Designing a nanobody against ribosomal protein uL13

The target is large ribosomal subunit protein uL13.

Target sequence: MPTYTPKAGDTTRSWYVIDASDVVLGRLASAAATLLRGKHKPTFTPNVDGGDFVIVINADKIAVSGDKLTKKFAYRHSGYPGGLRKRTIGELLEKHPTRVVENAIIGMLPHNKLGRQIQKKLKVYAGPDHPHAAQQPIPFEIKQVAQ

Starting nanobody, numbered sequentially along the chain: QVQLQESGGGLVQAGGSLRLSCAASGNTDGILMTGWYRQAPGKERELVASILFDGSTNYADSVKGRFTISRDNAKNTVYLQMNSLKPEDTAVYYCAALVLYEDDDDDDYFGAYQYWGQGTQVTVSS

Predicted starting complex, target first:
Amino acid sequence: MPTYTPKAGDTTRSWYVIDASDVVLGRLASAAATLLRGKHKPTFTPNVDGGDFVIVINADKIAVSGDKLTKKFAYRHSGYPGGLRKRTIGELLEKHPTRVVENAIIGMLPHNKLGRQIQKKLKVYAGPDHPHAAQQPIPFEIKQVAQ
Amino acid sequence: QVQLQESGGGLVQAGGSLRLSCAASGNTDGILMTGWYRQAPGKERELVASILFDGSTNYADSVKGRFTISRDNAKNTVYLQMNSLKPEDTAVYYCAALVLYEDDDDDDYFGAYQYWGQGTQVTVSS
Repeated sequence: MPTYTPKAGDTTRSWYVIDASDVVLGRLASAAATLLRGKHKPTFTPNVDGGDFVIVINADKIAVSGDKLTKKFAYRHSGYPGGLRKRTIGELLEKHPTRVVENAIIGMLPHNKLGRQIQKKLKVYAGPDHPHAAQQPIPFEIKQVAQ
Repeated sequence: QVQLQESGGGLVQAGGSLRLSCAASGNTDGILMTGWYRQAPGKERELVASILFDGSTNYADSVKGRFTISRDNAKNTVYLQMNSLKPEDTAVYYCAALVLYEDDDDDDYFGAYQYWGQGTQVTVSS
């Protein structure tokens, strides 16, 4: 017999830190989104922000497929005022690693008012350091699944 | 800008299968992620499955093991294979593409837009 007793209004939030070094972006983004939404908690409710804070470090060391990096470009939102501007996702990762990782994670969150609240709990850093030591974040390890 | 055209929806009996297609056209080279979302009447739109530019996939728990997202880069088309369909899967299914961009005139400006298709109805009869 299960002994679980749901608790109304579980608003206690943990802080997690994920090291992005050599982690495939999709796996990192899926794990971070799960923690941010609170889907790892038995009290998860899809219309309530019961999730946790997530720190991502070493975003500049994220792993991606090499072939697909050279085939993807980002275009300017205003078209081509100074001519055609092509950037691969790899070039964007070099220039804006935190923003690429952020957007991959945000893309897995709800696209509504709740999702905009949830994304405020995401903190992404290019290098190994972050300013949240006082929160005593819990290291979160991404499962390495071969192939 | 990116245009998305869904196809493949329709009426199917419970236990059946459908394959949705999402053909992308326009400036597709900046797509970071393509996903399938669904919205049942009176409910919020929810992510069903997504595929990142590097091939990594993600699924909602309610569809894991039944749905498969895939991509054909030559056709700029993303597919959602839906097997073992249930009445609860009845919804309008939307394709969405998350596109990243950079402003040449402002090196600090980095943006993302979510482009949406028109939607395709999937109805699963009991």

Every structure and outcome here comes from computation, and none from measurement.

Candidate 1. The edit D54F replaces Asp54 in the binder's CDR2, which rests against Val64 in a target loop. Relative to the starting design, our template for now, D54F seems to disfavor predicted complex formation. The variant cannot be placed reliably, so its contacts are unknown. A phenyl ring might suit a neighboring valine, but the site may need the aspartate's polar group.

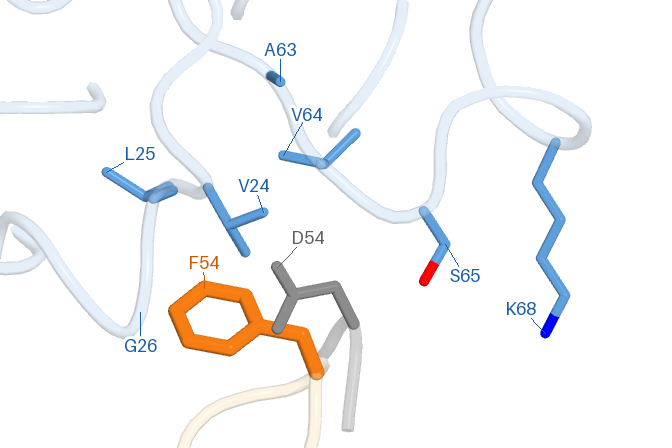
D54F near target Val64 and Ser65, with the old side chain gray, the new one orange and target residues blue. These views use one predicted model apiece and draw its polar contacts as dashes; a bond that most other predictions lack is treated as absent in the text.

Candidate 2. L32D changes Leu32 in CDR1, which lies against Asn103 and Ala104 of a target helix. The sequence containing L32D is predicted to bind far more loosely than the template. No trustworthy pose emerges. Burying a carboxylate strips away its water, and this patch probably offers little in return for that cost.

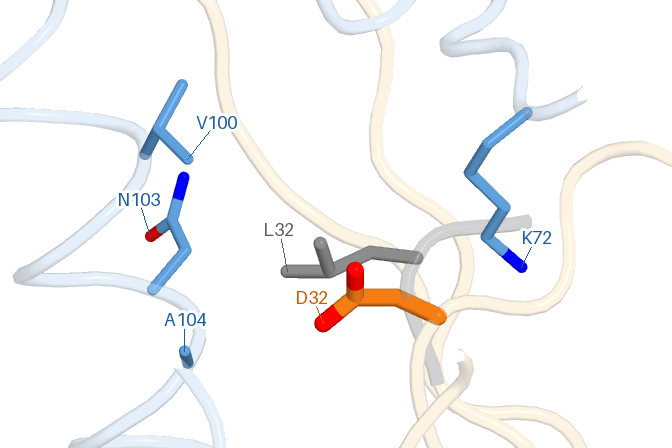
L32D near target Val100, Asn103 and Ala104.

Candidate 3. D54L puts leucine in place of Asp54, the binder residue beside target Val64. Predicted binding after D54L is much weaker. Again the placement is uncertain. Leucine is closer to aspartate in size and shape than phenylalanine is, which suggests that ring bulk alone does not explain the earlier loss.

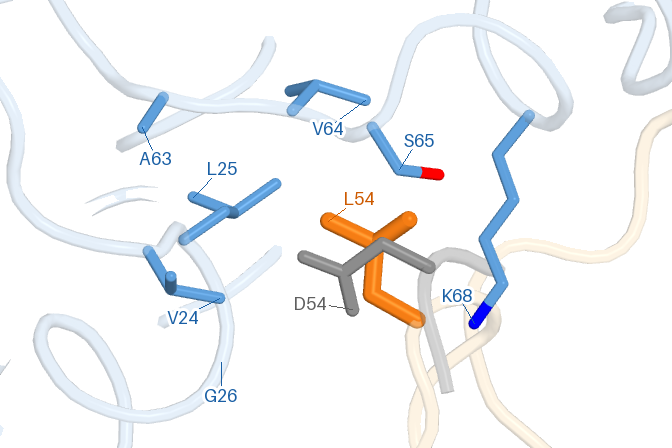
D54L near target Val64, Ser65 and Lys68.

Candidate 4. F53E replaces Phe53 in CDR2, whose ring nestles among target Val64, Leu69, Lys72 and Ile89. Modelled binding after F53E is, tentatively, reduced. The variant has no dependable pose. Glutamate could in principle pair with the lysine, but the site is mostly hydrocarbon and probably misses the broad, nonpolar ring.

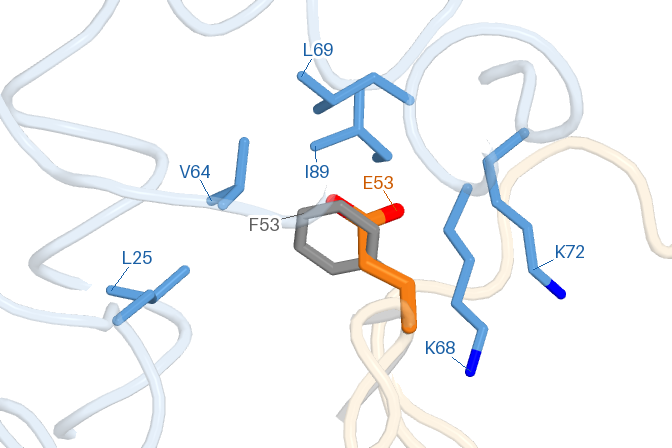
F53E laid onto the earlier design's pose, near target Val64, Leu69, Lys72 and Ile89.

Candidate 5. D54G removes the side chain of binder Asp54, and with it the group touching target Val64. The prediction for D54G is a probable, and large, impairment. The complex is again poorly defined. Since aromatic, aliphatic and absent side chains all lose, the aspartate's polar chemistry likely matters, either at the interface or in shaping CDR2.

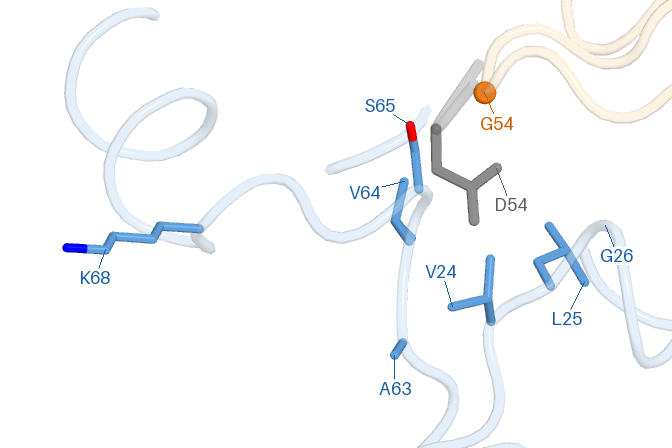
D54G near target Val64, Ser65 and Lys68.

Candidate 6. Y101R changes Tyr101 in CDR3, which leans on His77 in a target loop. Computed for Y101R is tighter binding, and this candidate becomes the template. Arg101 makes no persistent contact, but the pose shifts. Binder Leu32 reaches target Ile89, binder Asp107 forms a salt bridge with target Arg87, and framework Arg71 no longer sits near the like charge of target Lys68. The gain plausibly comes from this reseating.

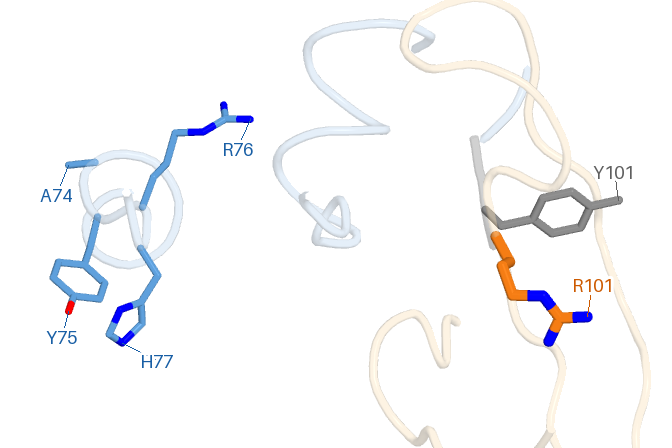
Y101R near target Tyr75, Arg76 and His77.

Candidate 7. M33A shortens Met33 in CDR1, which lies along target Ala104, Gly107 and Met108. Relative to the new template, M33A seems to strongly disfavor complex formation in the prediction. Ala33 has no lasting contact, and the binder adopts a different pose. Alanine and glycine leave a shallow hollow on the target helix, which a long, flexible methionine probably fills and a methyl group cannot.

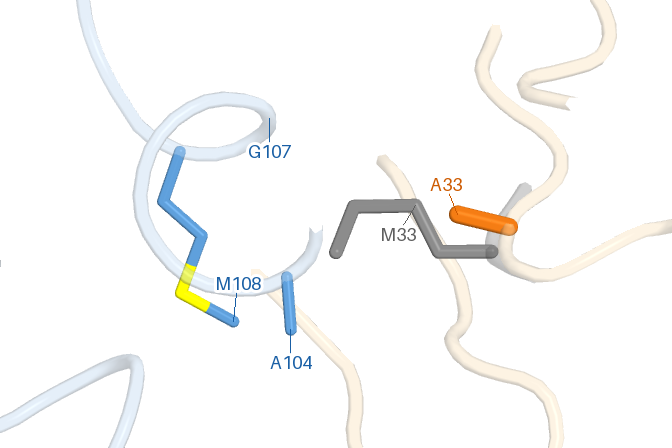
M33A near target Ala104, Gly107 and Met108.

Candidate 8. S56Y enlarges Ser56 in CDR2, which only grazes target Val24, Gly26 and Ser65. The sequence containing S56Y is predicted to bind more tightly and becomes the template, keeping Y101R. Tyr56 settles against target Gly26 and Arg27. Glycine exposes the helix backbone and arginine offers a long flank, both plausible resting places for a ring. Elsewhere, binder Glu102 gains a hydrogen bond to target His96, while some contacts lapse, including the Asp107 salt bridge.

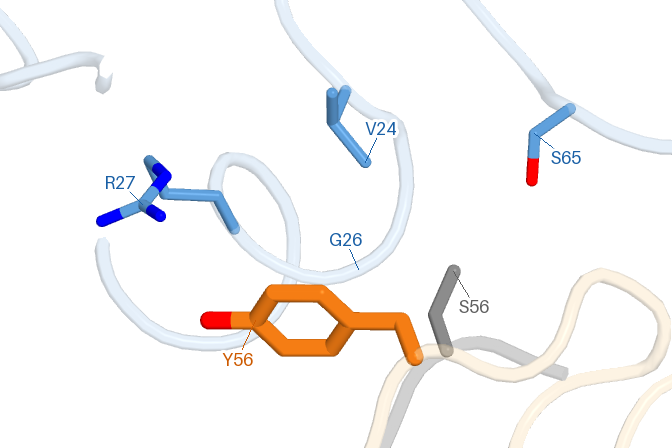
S56Y near target Val24, Gly26, Arg27 and Ser65.

Candidate 9. Y109H replaces Tyr109 in CDR3, which has no regular contact with the target. Predicted binding after Y109H is stronger, so the edit joins Y101R and S56Y in the template. His109 also stays clear of the target. Binder Asp104 loses touch with target Arg85, and binder Arg101 comes near the like-charged target Lys86. These contacts do not explain the gain, which may arise from the conformation of CDR3.

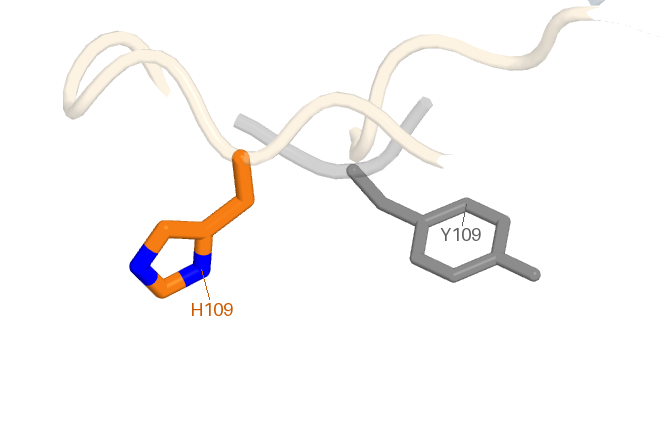
Y109H, with no target residue close enough to be drawn.

Candidate 10. Y56S returns binder Tyr56, now lying over target Gly26 and Arg27, to serine. Modelled binding after Y56S appears reduced, and the template keeps its tyrosine. Ser56 merely brushes target Val24 and Gly26. The same preference has now appeared in both directions, which supports the inference that the ring's coverage of this helix is useful.

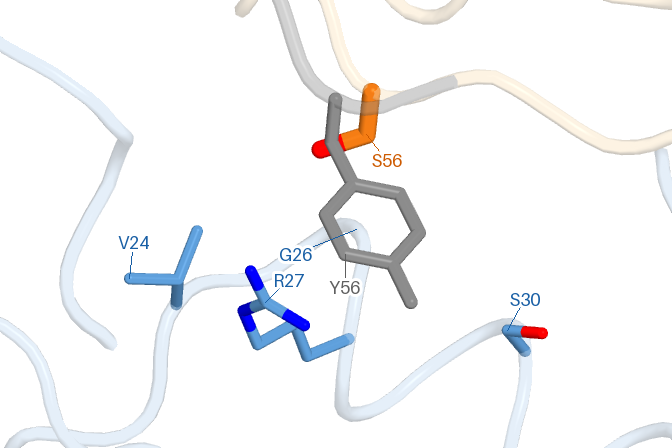
Y56S near target Val24, Gly26 and Arg27.

Candidate 11. L32F enlarges binder Leu32, which now touches target Ile89, Asn103 and Ala104. The prediction for L32F is a probable wash, so the template stands. Phe32 keeps those neighbors and adds target Leu25 and Val100, while binder Leu100 loses touch with target Ile89. Taken with L32D, this suggests that the site needs a nonpolar side chain but gains nothing from extra bulk.

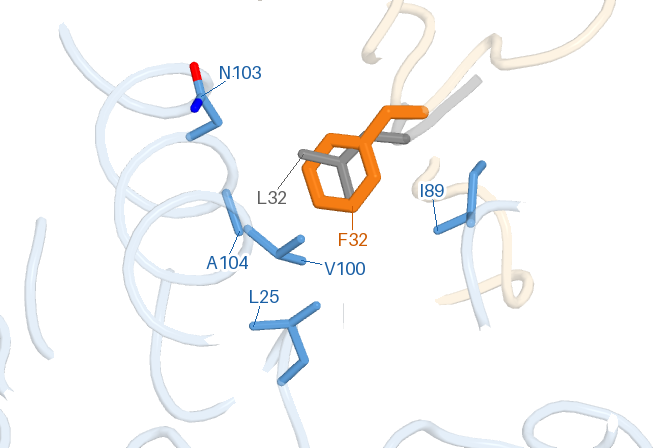
L32F near target Leu25, Ile89, Val100, Asn103 and Ala104.

Candidate 12. F53M exchanges binder Phe53, now seated against target Val64 and Ile89, for methionine. Computed for F53M is far weaker binding. Met53 touches the same residues, but binder Asp54 loses a hydrogen bond to the backbone of target Ser65. With both glutamate and methionine losing here, the flat, rigid ring likely matters beyond its hydrophobicity, perhaps by holding CDR2 in position.

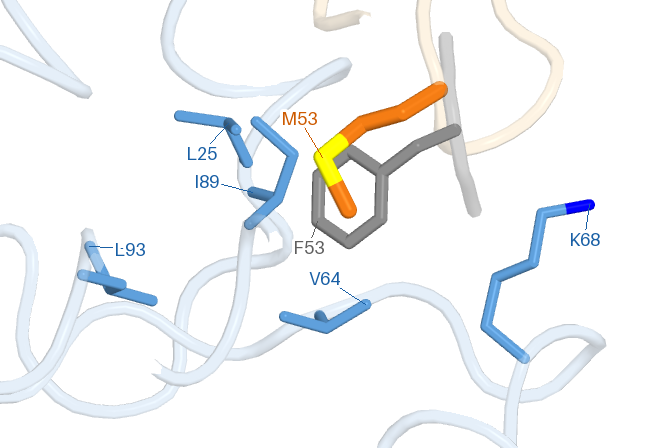
F53M near target Leu25, Val64 and Ile89.

Candidate 13. E102Q neutralizes Glu102 in CDR3, which forms salt bridges with target Arg87 and Lys95 and a hydrogen bond with target His96. Relative to the template, E102Q seems to leave predicted complex formation about the same, and it is not adopted. Gln102 hydrogen-bonds to Arg87 and His96 and touches target Leu92, while binder Asp107 takes up a salt bridge with Arg87. These interactions may compensate for the lost charge.

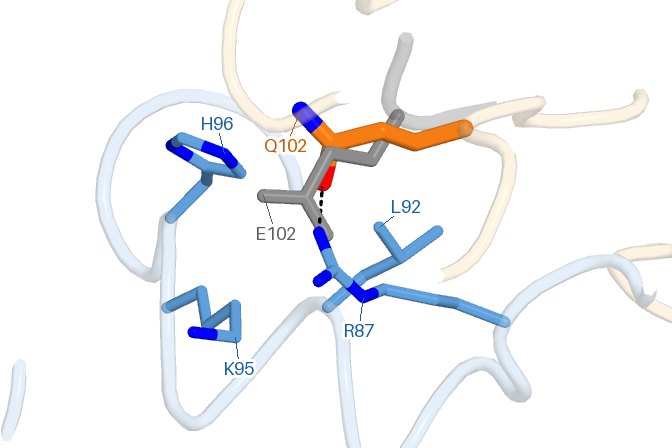
E102Q near target Arg87, Leu92, Lys95 and His96.

Candidate 14. D29H changes Asp29 in CDR1, which in the current pose rests against target Lys86. The sequence containing D29H is predicted to bind about as tightly as the template, which is retained. His29 touches the same lysine. The aspartate has no salt bridge to lose, so its charge probably contributes little.

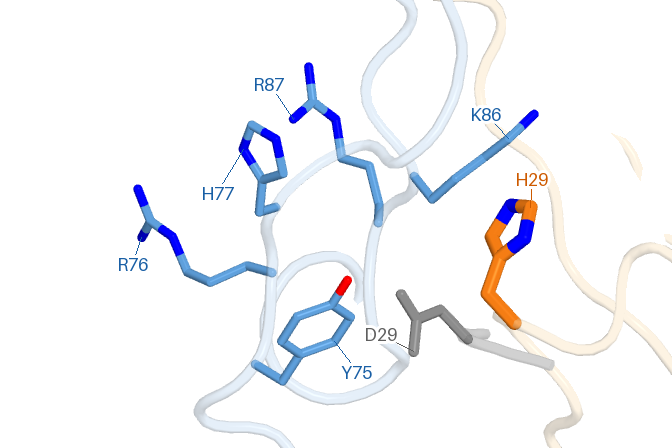
D29H near target Lys86 and Arg87.

Candidate 15. N58S shortens Asn58 in CDR2, which now touches target Met108. Predicted binding after N58S is essentially the same, and the template stays. Ser58 makes no consistent contact with the target. The asparagine's contact therefore looks dispensable, a reminder that touching the target need not mean contributing much.

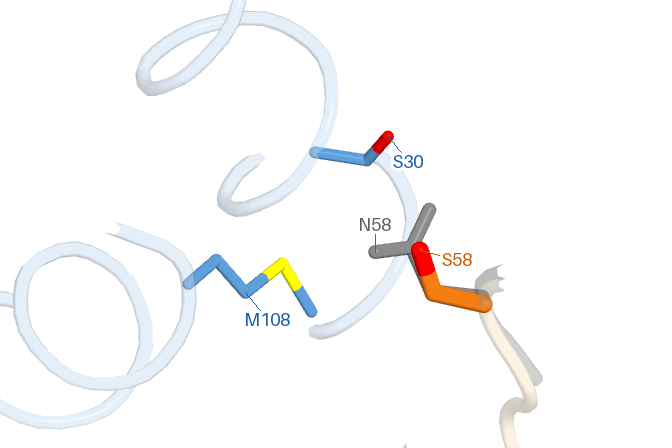
N58S near target Ser30 and Met108.

Candidate 16. F110L replaces Phe110 in CDR3, which lies against target His96 and Arg99. Modelled binding after F110L is, tentatively, unchanged, and the edit is not carried forward. Leu110 keeps both neighbors and reaches target Leu92, while the backbone of binder Asp107 gains a hydrogen bond to target Lys95. Nonpolar bulk appears sufficient here, with or without a ring.

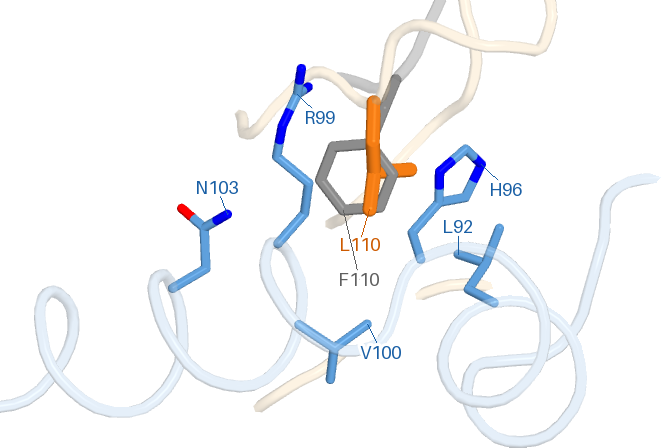
F110L near target Leu92, His96 and Arg99.

Candidate 17. L100E introduces a charge at Leu100 in CDR3, which fits against target Ile89, Val100 and Asn103. The prediction for L100E is a probable severe impairment. Glu100 forms a salt bridge with target Arg99 and a hydrogen bond with Asn103, but the pose shifts, and binder Glu102 loses its bonds to target Arg87 and His96. The new bonds likely cannot repay those losses and the cost of placing a carboxylate among nonpolar residues.

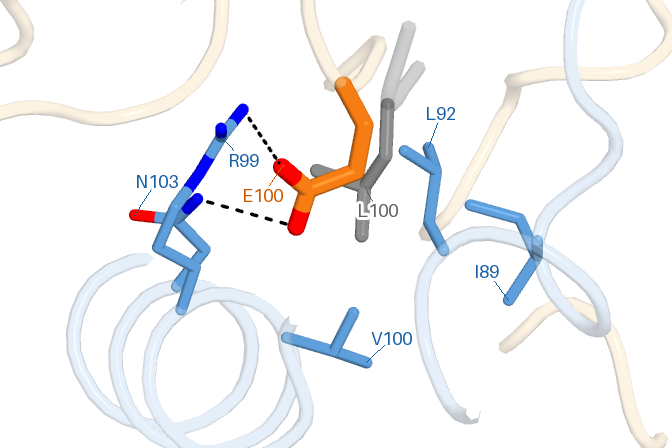
L100E near target Ile89, Arg99, Val100 and Asn103.

Candidate 18. M33A is made on the current template, where binder Met33 covers target Ala104 and Gly107. Computed for M33A is much weaker binding. Ala33 again fails to hold any contact. A large loss on two different templates suggests that filling this hollow is central to the interface.

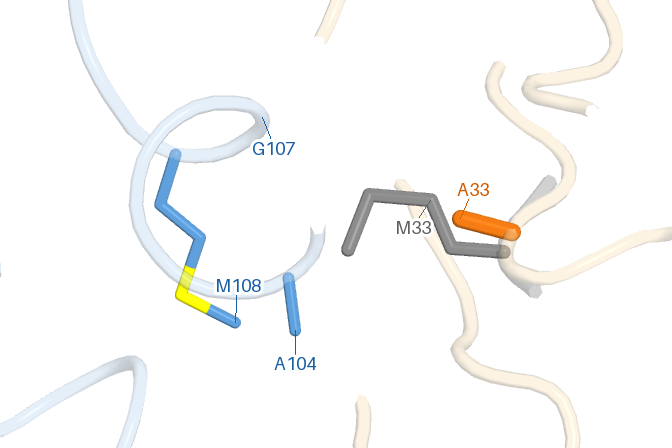
M33A on the later template, near target Ala104, Gly107 and Met108.

The best design overall is candidate 9, carrying S56Y+Y101R+Y109H. It is predicted to bind far better than the starting nanobody, and its interface is modelled with confidence.

Final sequence: QVQLQESGGGLVQAGGSLRLSCAASGNTDGILMTGWYRQAPGKERELVASILFDGYTNYADSVKGRFTISRDNAKNTVYLQMNSLKPEDTAVYYCAALVLREDDDDDDHFGAYQYWGQGTQVTVSS

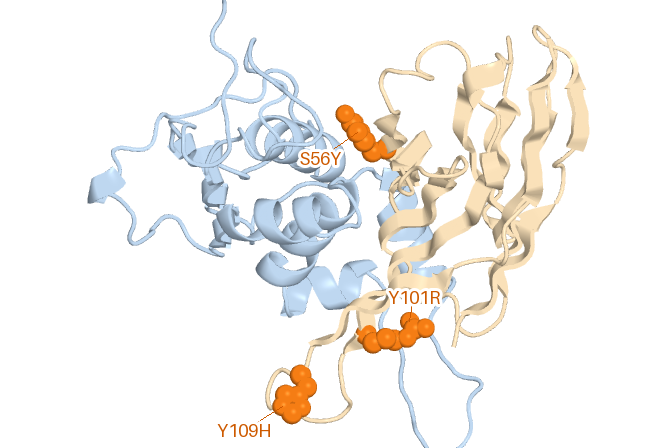
The whole final complex, with the target pale blue, the binder pale orange and the side chains that differ from the start as orange spheres.

The predictions favor a binder that covers the target's helical surface around Ile89, Val100, Asn103, Ala104 and Gly107 with nonpolar side chains: leucine or phenylalanine at binder position 32, methionine at 33 and leucine at 100. In CDR2 they favor Phe53 against target Val64 and Ile89, Tyr56 over target Gly26 and Arg27, and Asp54, which hydrogen-bonds to target Ser65 in the final model.

Binder positions 29, 58, 102 and 110 look more forgiving. Glutamate or glutamine at 102 can engage target Arg87 and His96, and phenylalanine or leucine serves at 110. Binder Arg101 and His109 are favored too, probably for indirect reasons. Framework Tyr37, Glu44 and Asp61 meet target His111, Asn112 and Lys39, respectively, but their importance is untested.

The predictions argue against trimming binder Met33, giving up the rings at 53 and 56, or replacing Asp54 with a nonpolar residue or glycine. Although this target is rich in lysine and arginine, they also disfavor acidic side chains at binder positions 32, 53 and 100, where the surface appears to want a close nonpolar fit.